The target is a GNAT family N-acetyltransferase from Paenibacillus.

Target sequence: MIMIRPLTEADLEQHLQLCSALDQESEFMLLEPDERTTSVEQHRFINQPLMDAEHSTILVAEDEGRLVGHLVAQGSELARIRHSVYLVIGVLREYSNQGLGSQLFGALEHWRQANHITRLELTVMAHNEAALALYTKQGFDIEGVKRNSIRIRGQCMDEYYMARIFVE

Starting binder sequence: MKYKLTDEELEEILDKFYELFLEAKKKGKKSTSLLVNFDDPDGYLLFDVNGGVFSVISKNVEITEEQKEMMREFAKKLKQ

All structures and effects on binding described here are computed predictions, not measurements.

## Candidate 1: K16M

Problem: Binder K16, in the first helix, packs against target M3 and forms a salt bridge with E62, close to the like-charged R5. Is K16M predicted to strengthen or weaken binding relative to the template, the best design so far?

Solution: Neither; predicted binding stays about the same, and the starting design remains the template. Methionine packs against target M3 and R5. Losing the repulsion may offset losing the salt bridge.

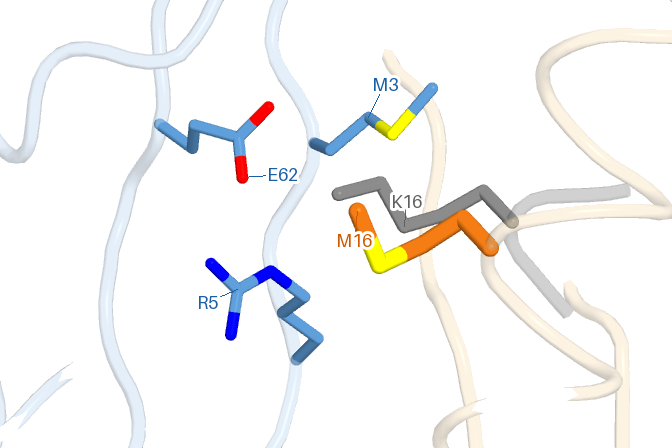
K16M beside target M3, R5 and E62, with the old side chain gray, the new one orange and target residues blue. Only one of the repeated predictions is pictured each time, with dashes for its possible hydrogen bonds; the text counts only contacts that most of the models share.

## Candidate 2: K27R

Problem: Binder K27, further along that helix, lies against target E9 and forms salt bridges with E9 and D52. Is K27R a weaker or stronger partner?

Solution: Much stronger, the prediction says, and it becomes the template. Arginine keeps the salt bridges and packs against target M51, while binder K29 gains contact with D52. Arginine's longer reach and broad charged tip probably span this acidic site better.

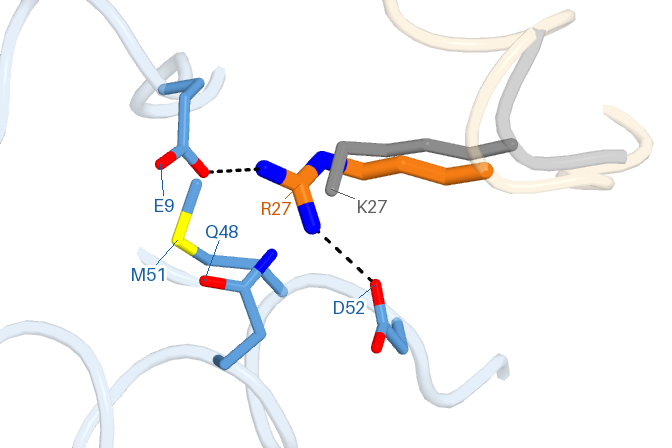
K27R with target E9, Q48, M51 and D52.

## Candidate 3: L20E and L46M

Problem: The binder's helical L20 rests on target R5 and P6, and its second-strand L46 on target H110. Is L20E with L46M predicted to be the better binder?

Solution: No, predicted far worse, so both are dropped. The binder docks differently, with M46 still on target H110 but E20 making no stable contact. Charge may be unwelcome at position 20, though either mutation could be responsible.

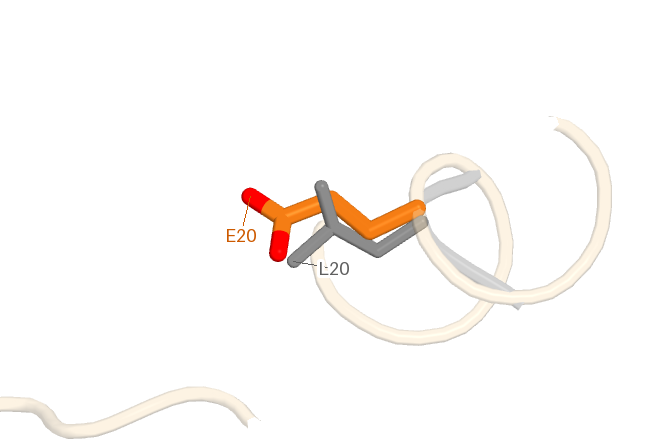
L20E, with the old binder laid onto the new pose and no target residue near enough to draw.

## Candidate 4: K16Y

Problem: Binder K16 still sits among target M3, R5 and E62. Should K16Y bind worse than the template?

Solution: Yes, it is predicted to bind far worse and is discarded. No reliable binding arrangement emerges. A bulky ring may not fit where flexible lysine and methionine do.

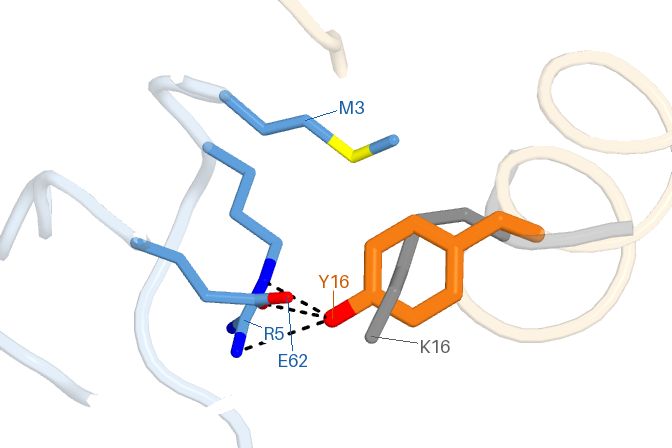
K16Y with target M3, R5 and E62.

## Candidate 5: N37I

Problem: Binder N37, in the first strand, pairs its backbone with target I2, and both touches and hydrogen-bonds to Q103. With N37I, would the binder hold on more firmly?

Solution: Yes, more firmly in the prediction, making this the template. Isoleucine keeps the backbone pairing and packs against target I2, I4 and Q103. Covering these largely nonpolar neighbors with a strand-favoring residue probably outweighs the lost hydrogen bond to Q103.

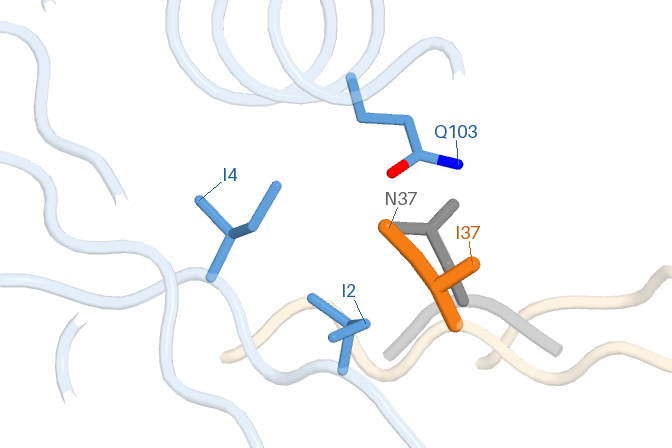
N37I with target I2, I4 and Q103.

## Candidate 6: L20V and E23D

Problem: Binder L20 now touches only target R5. One turn along, binder E23 rests on target T8 and hydrogen-bonds to the backbone of E9, near that residue's negative charge. Is L20V with E23D predicted to strengthen or weaken binding?

Solution: Predicted to strengthen it, and both enter the template. V20 packs against target R5 and P6, while D23 keeps the T8 contact and hydrogen bond without the close like charge. Snugger packing or reduced repulsion could explain the gain; neither mutation is tested alone.

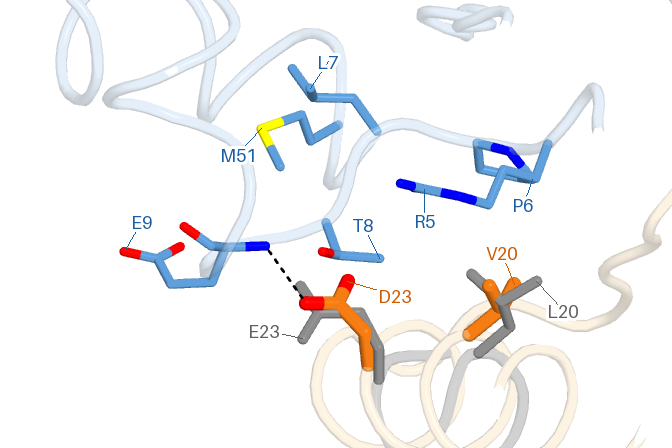
L20V and E23D with target R5, P6, L7, T8, E9 and M51.

## Candidate 7: K16H

Problem: Binder K16 now packs against target M3 and R5 and retains its salt bridge to E62. Is K16H a weaker or stronger partner?

Solution: Much weaker, by prediction, so lysine stays. Histidine touches target M3 and hydrogen-bonds to R5 and E62, but the salt bridge goes. Binder E12 also leaves target M1, and binder V20 leaves P6. As with tyrosine, a rigid ring may disturb the helix's fit.

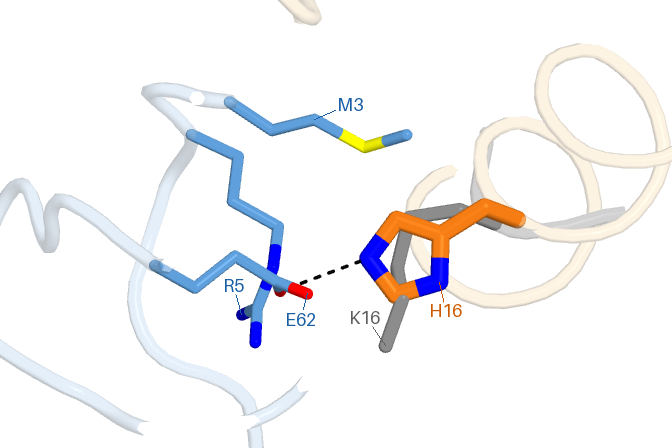
K16H with target M3, R5 and E62.

## Candidate 8: R27K

Problem: Binder R27 bridges target E9 and D52 and leans on M51. Is the reversion R27K predicted to be the better binder?

Solution: No, predicted worse, and arginine stays. Lysine touches target M51 and D52 but forms a salt bridge only with E9, and the adjoining binder loop loses packing against target A53 and E54. Arginine again seems better at spanning the acids.

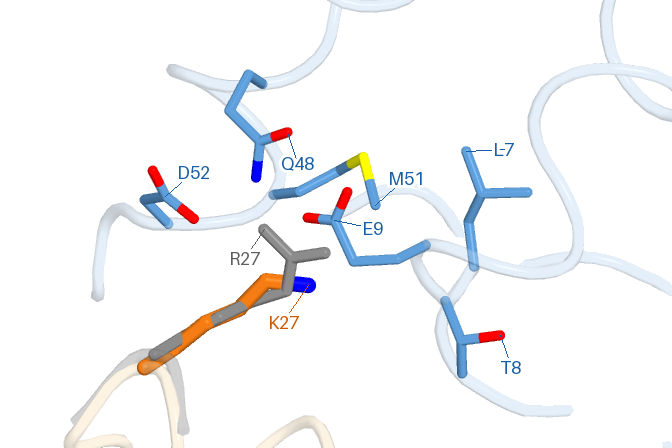
R27K with target L7, T8, E9, Q48, M51 and D52.

## Candidate 9: F38Y and D48N

Problem: Binder F38, in the first strand, lies against target M1. Binder D48, in the second, hydrogen-bonds to target H110. Should F38Y with D48N bind worse than the template?

Solution: Yes, it is expected to bind worse, so neither is kept. Both contacts survive, though binder E12 leaves target M1. Histidine may prefer an acidic partner, but the contacts offer no clear explanation or single culprit.

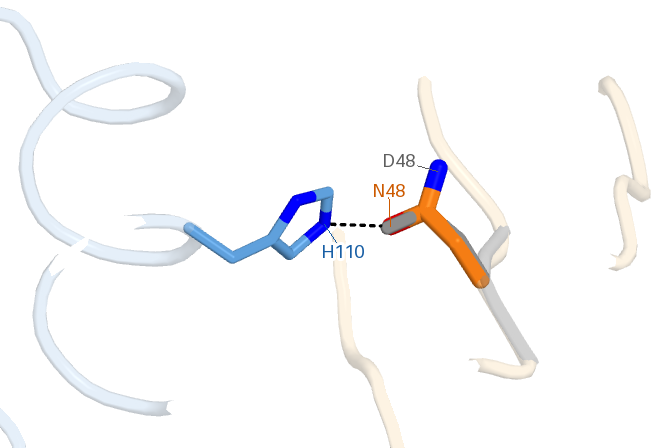
D48N with target H110.

## Candidate 10: K30R

Problem: Binder K30, in the loop after the first helix, touches target E54 and hydrogen-bonds to it through its own backbone. Would K30R hold the target more firmly?

Solution: No, about as firmly in the model, and the template stands. The hydrogen bond persists, and binder K29 takes over the packing against E54. A backbone bond plausibly tolerates such a similar side chain.

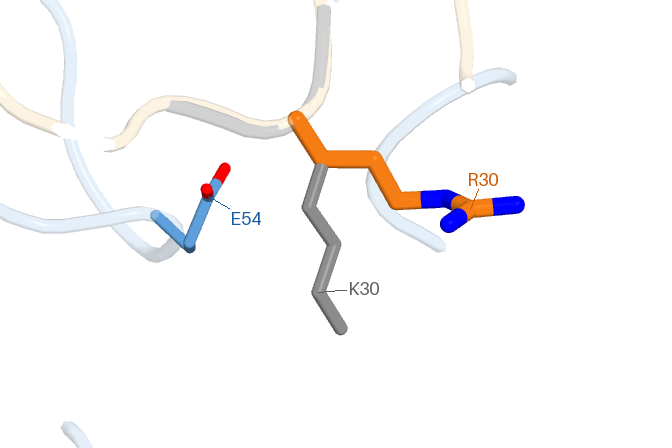
K30R with target E54.

## Candidate 11: F38S and N50S

Problem: Binder F38 rests on target M1, while binder N50, in the second strand, only grazes target A114. Is F38S with N50S predicted to strengthen or weaken binding?

Solution: Neither; predicted binding is about level, and the template is unchanged. Neither serine makes lasting contact. Binder E12 and I13 also leave target M1, but binder Y3 moves against it, perhaps compensating.

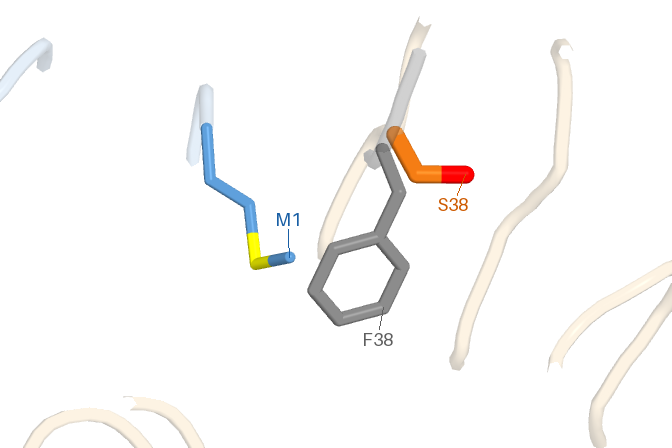
F38S with target M1.

## Candidate 12: R27F

Problem: Binder R27 pairs its charge with target E9 and D52 and touches M51. Is R27F a weaker or stronger partner?

Solution: Far weaker, according to the prediction, and it is set aside. Phenylalanine packs against target E9, Q48 and D52 but cannot balance the acids' charge. Binder K26 forms a salt bridge with E9, apparently an inadequate replacement.

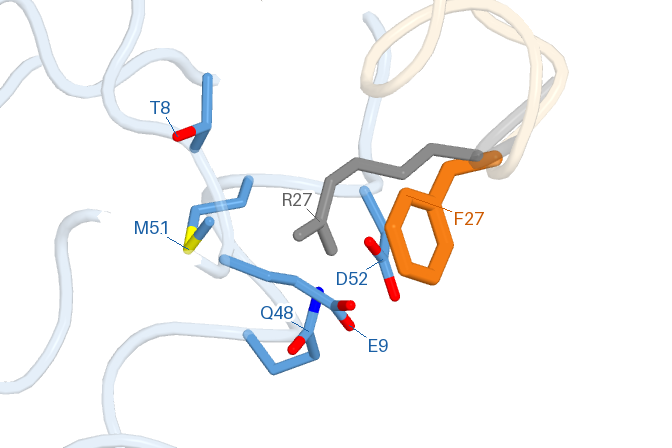
R27F with target T8, E9, Q48, M51 and D52.

## Candidate 13: R27L and V36E

Problem: Binder R27 engages target E9, M51 and D52, while first-strand V36 packs against target M1. Is R27L with V36E predicted to be the better binder?

Solution: No, predicted far worse, and both are dropped. The model finds no dependable placement for the binder. Removing charge from an acidic site and adding it at a nonpolar contact could each do harm.

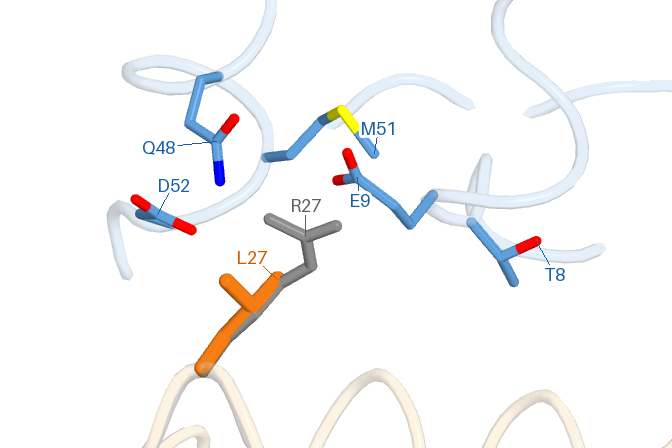
R27L laid onto the earlier design's pose, with target T8, E9, Q48, M51 and D52.

## Candidate 14: V20F and R27F

Problem: Binder V20 sits on target R5 and P6, and binder R27 on target E9, M51 and D52. Should V20F with R27F bind worse than the template?

Solution: Yes, far worse in the prediction, so the template stands. The docking is too uncertain to show contacts. Since R27F alone is already very unfavorable, this says little about V20F.

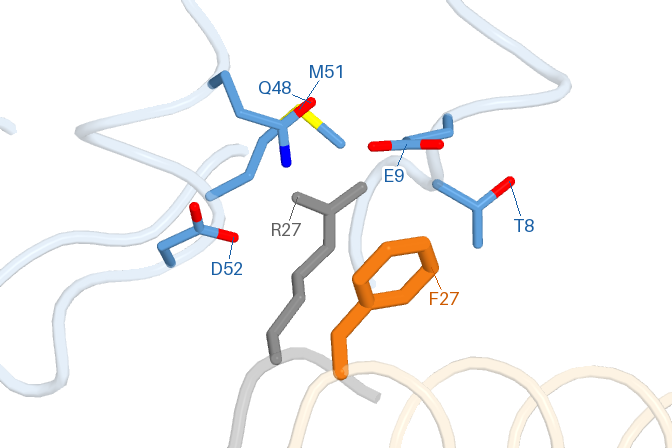
R27F with target T8, E9, Q48, M51 and D52.

## Candidate 15: V20Y

Problem: Binder V20 makes compact contact with target R5 and P6. Would V20Y hold the target more firmly?

Solution: No, it is predicted to hold much less firmly, and valine stays. Tyrosine hydrogen-bonds to target R5 and E62 and packs against R5 and T8, but not P6. Binder K16 loses its packing on R5, suggesting that the ring crowds its neighbors despite the new bonds.

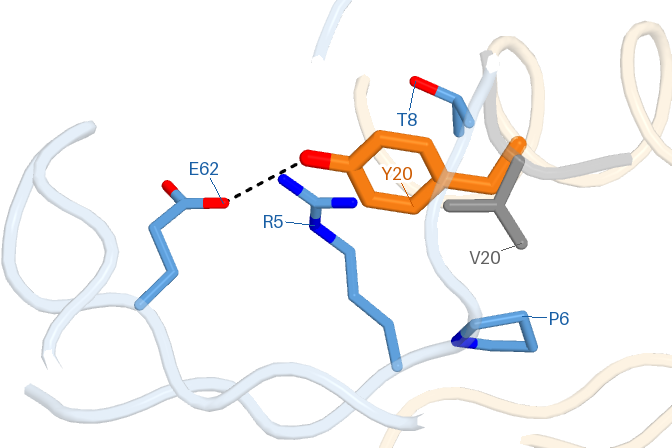
V20Y with target R5, P6, T8 and E62.

## Candidate 16: E11D and I37V

Problem: The binder's helical E11 has no regular target contact. Binder I37 pairs its backbone with target I2 and packs against I4 and Q103. Is E11D with I37V predicted to strengthen or weaken binding?

Solution: Neither; predicted binding is similar, and neither is adopted. D11 stays clear of the target, while V37 loses only the contact with target I4. A smaller branched, nonpolar residue seems sufficient.

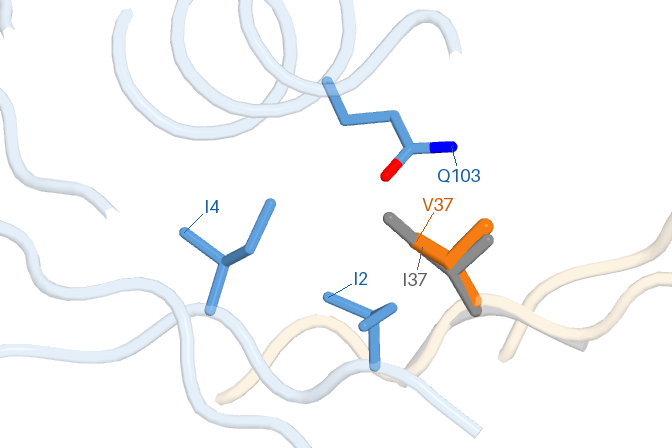
I37V with target I2, I4 and Q103.

## Candidate 17: L34K

Problem: Binder L34, in the first strand, packs against target M3 and R5. Is L34K a weaker or stronger partner?

Solution: Much weaker, as modelled, so leucine stays. The binder shifts to another position, where K34 has no persistent contact. Lysine probably both spoils the nonpolar packing and repels target R5.

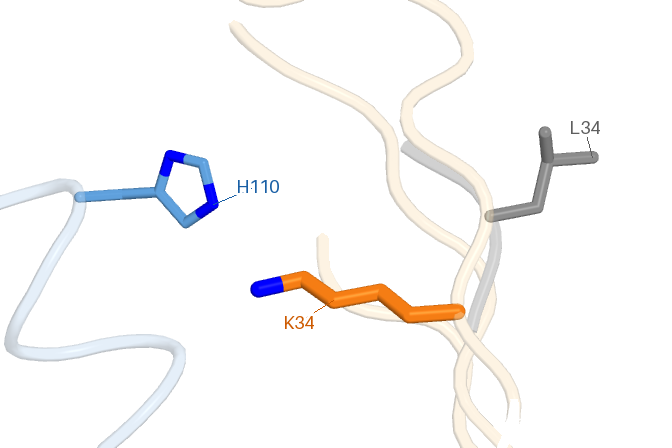
L34K, with the old binder laid onto the new pose and target H110 drawn.

## Candidate 18: K30I and T32D

Problem: Binder K30 touches target E54 and hydrogen-bonds to it through the backbone, while first-strand T32 brushes target P6. Is K30I with T32D predicted to be the better binder?

Solution: No, predicted worse, and both are dropped. I30 only skims target E54, without the hydrogen bond, and D32 makes no stable contact. The loop may be seated less well, though the mutations' effects cannot be separated.

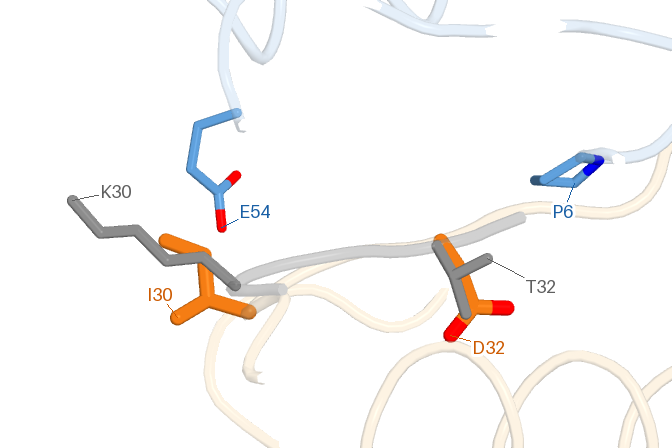
K30I and T32D with target P6 and E54.

## What the predictions favor

The best design is candidate 6, carrying L20V, E23D, K27R and N37I. It is predicted to bind far better than the start, with a confidently modelled interface.

Final binder sequence: MKYKLTDEELEEILDKFYEVFLDAKKRGKKSTSLLVIFDDPDGYLLFDVNGGVFSVISKNVEITEEQKEMMREFAKKLKQ

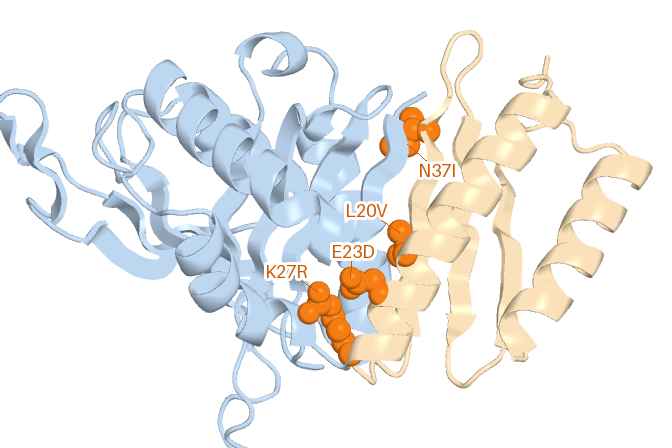
The final complex, with the target pale blue, the binder pale orange and side chains that differ from the start as orange spheres.

The predictions favor a binder strand whose backbone at positions 35 and 37 pairs with target I4 and I2. They favor leucine at 34 against target M3 and R5, and a branched, nonpolar residue at 37 near Q103. Binder L46 and D48 meet target H110, while position 38 appears more forgiving.

Along the binder helix, they favor arginine at 27 to span target E9 and D52, and a flexible chain at 16 beside M3, R5 and E62. Compact valine at 20 and aspartate at 23 are favored as a pair. The following loop does well with lysine or arginine at 30, keeping the backbone bond to target E54.

They argue against rings at binder position 16, tyrosine at 20, uncharged replacements at 27 and lysine at 34. New hydrogen bonds do not rescue a side chain that appears to disrupt the surrounding fit.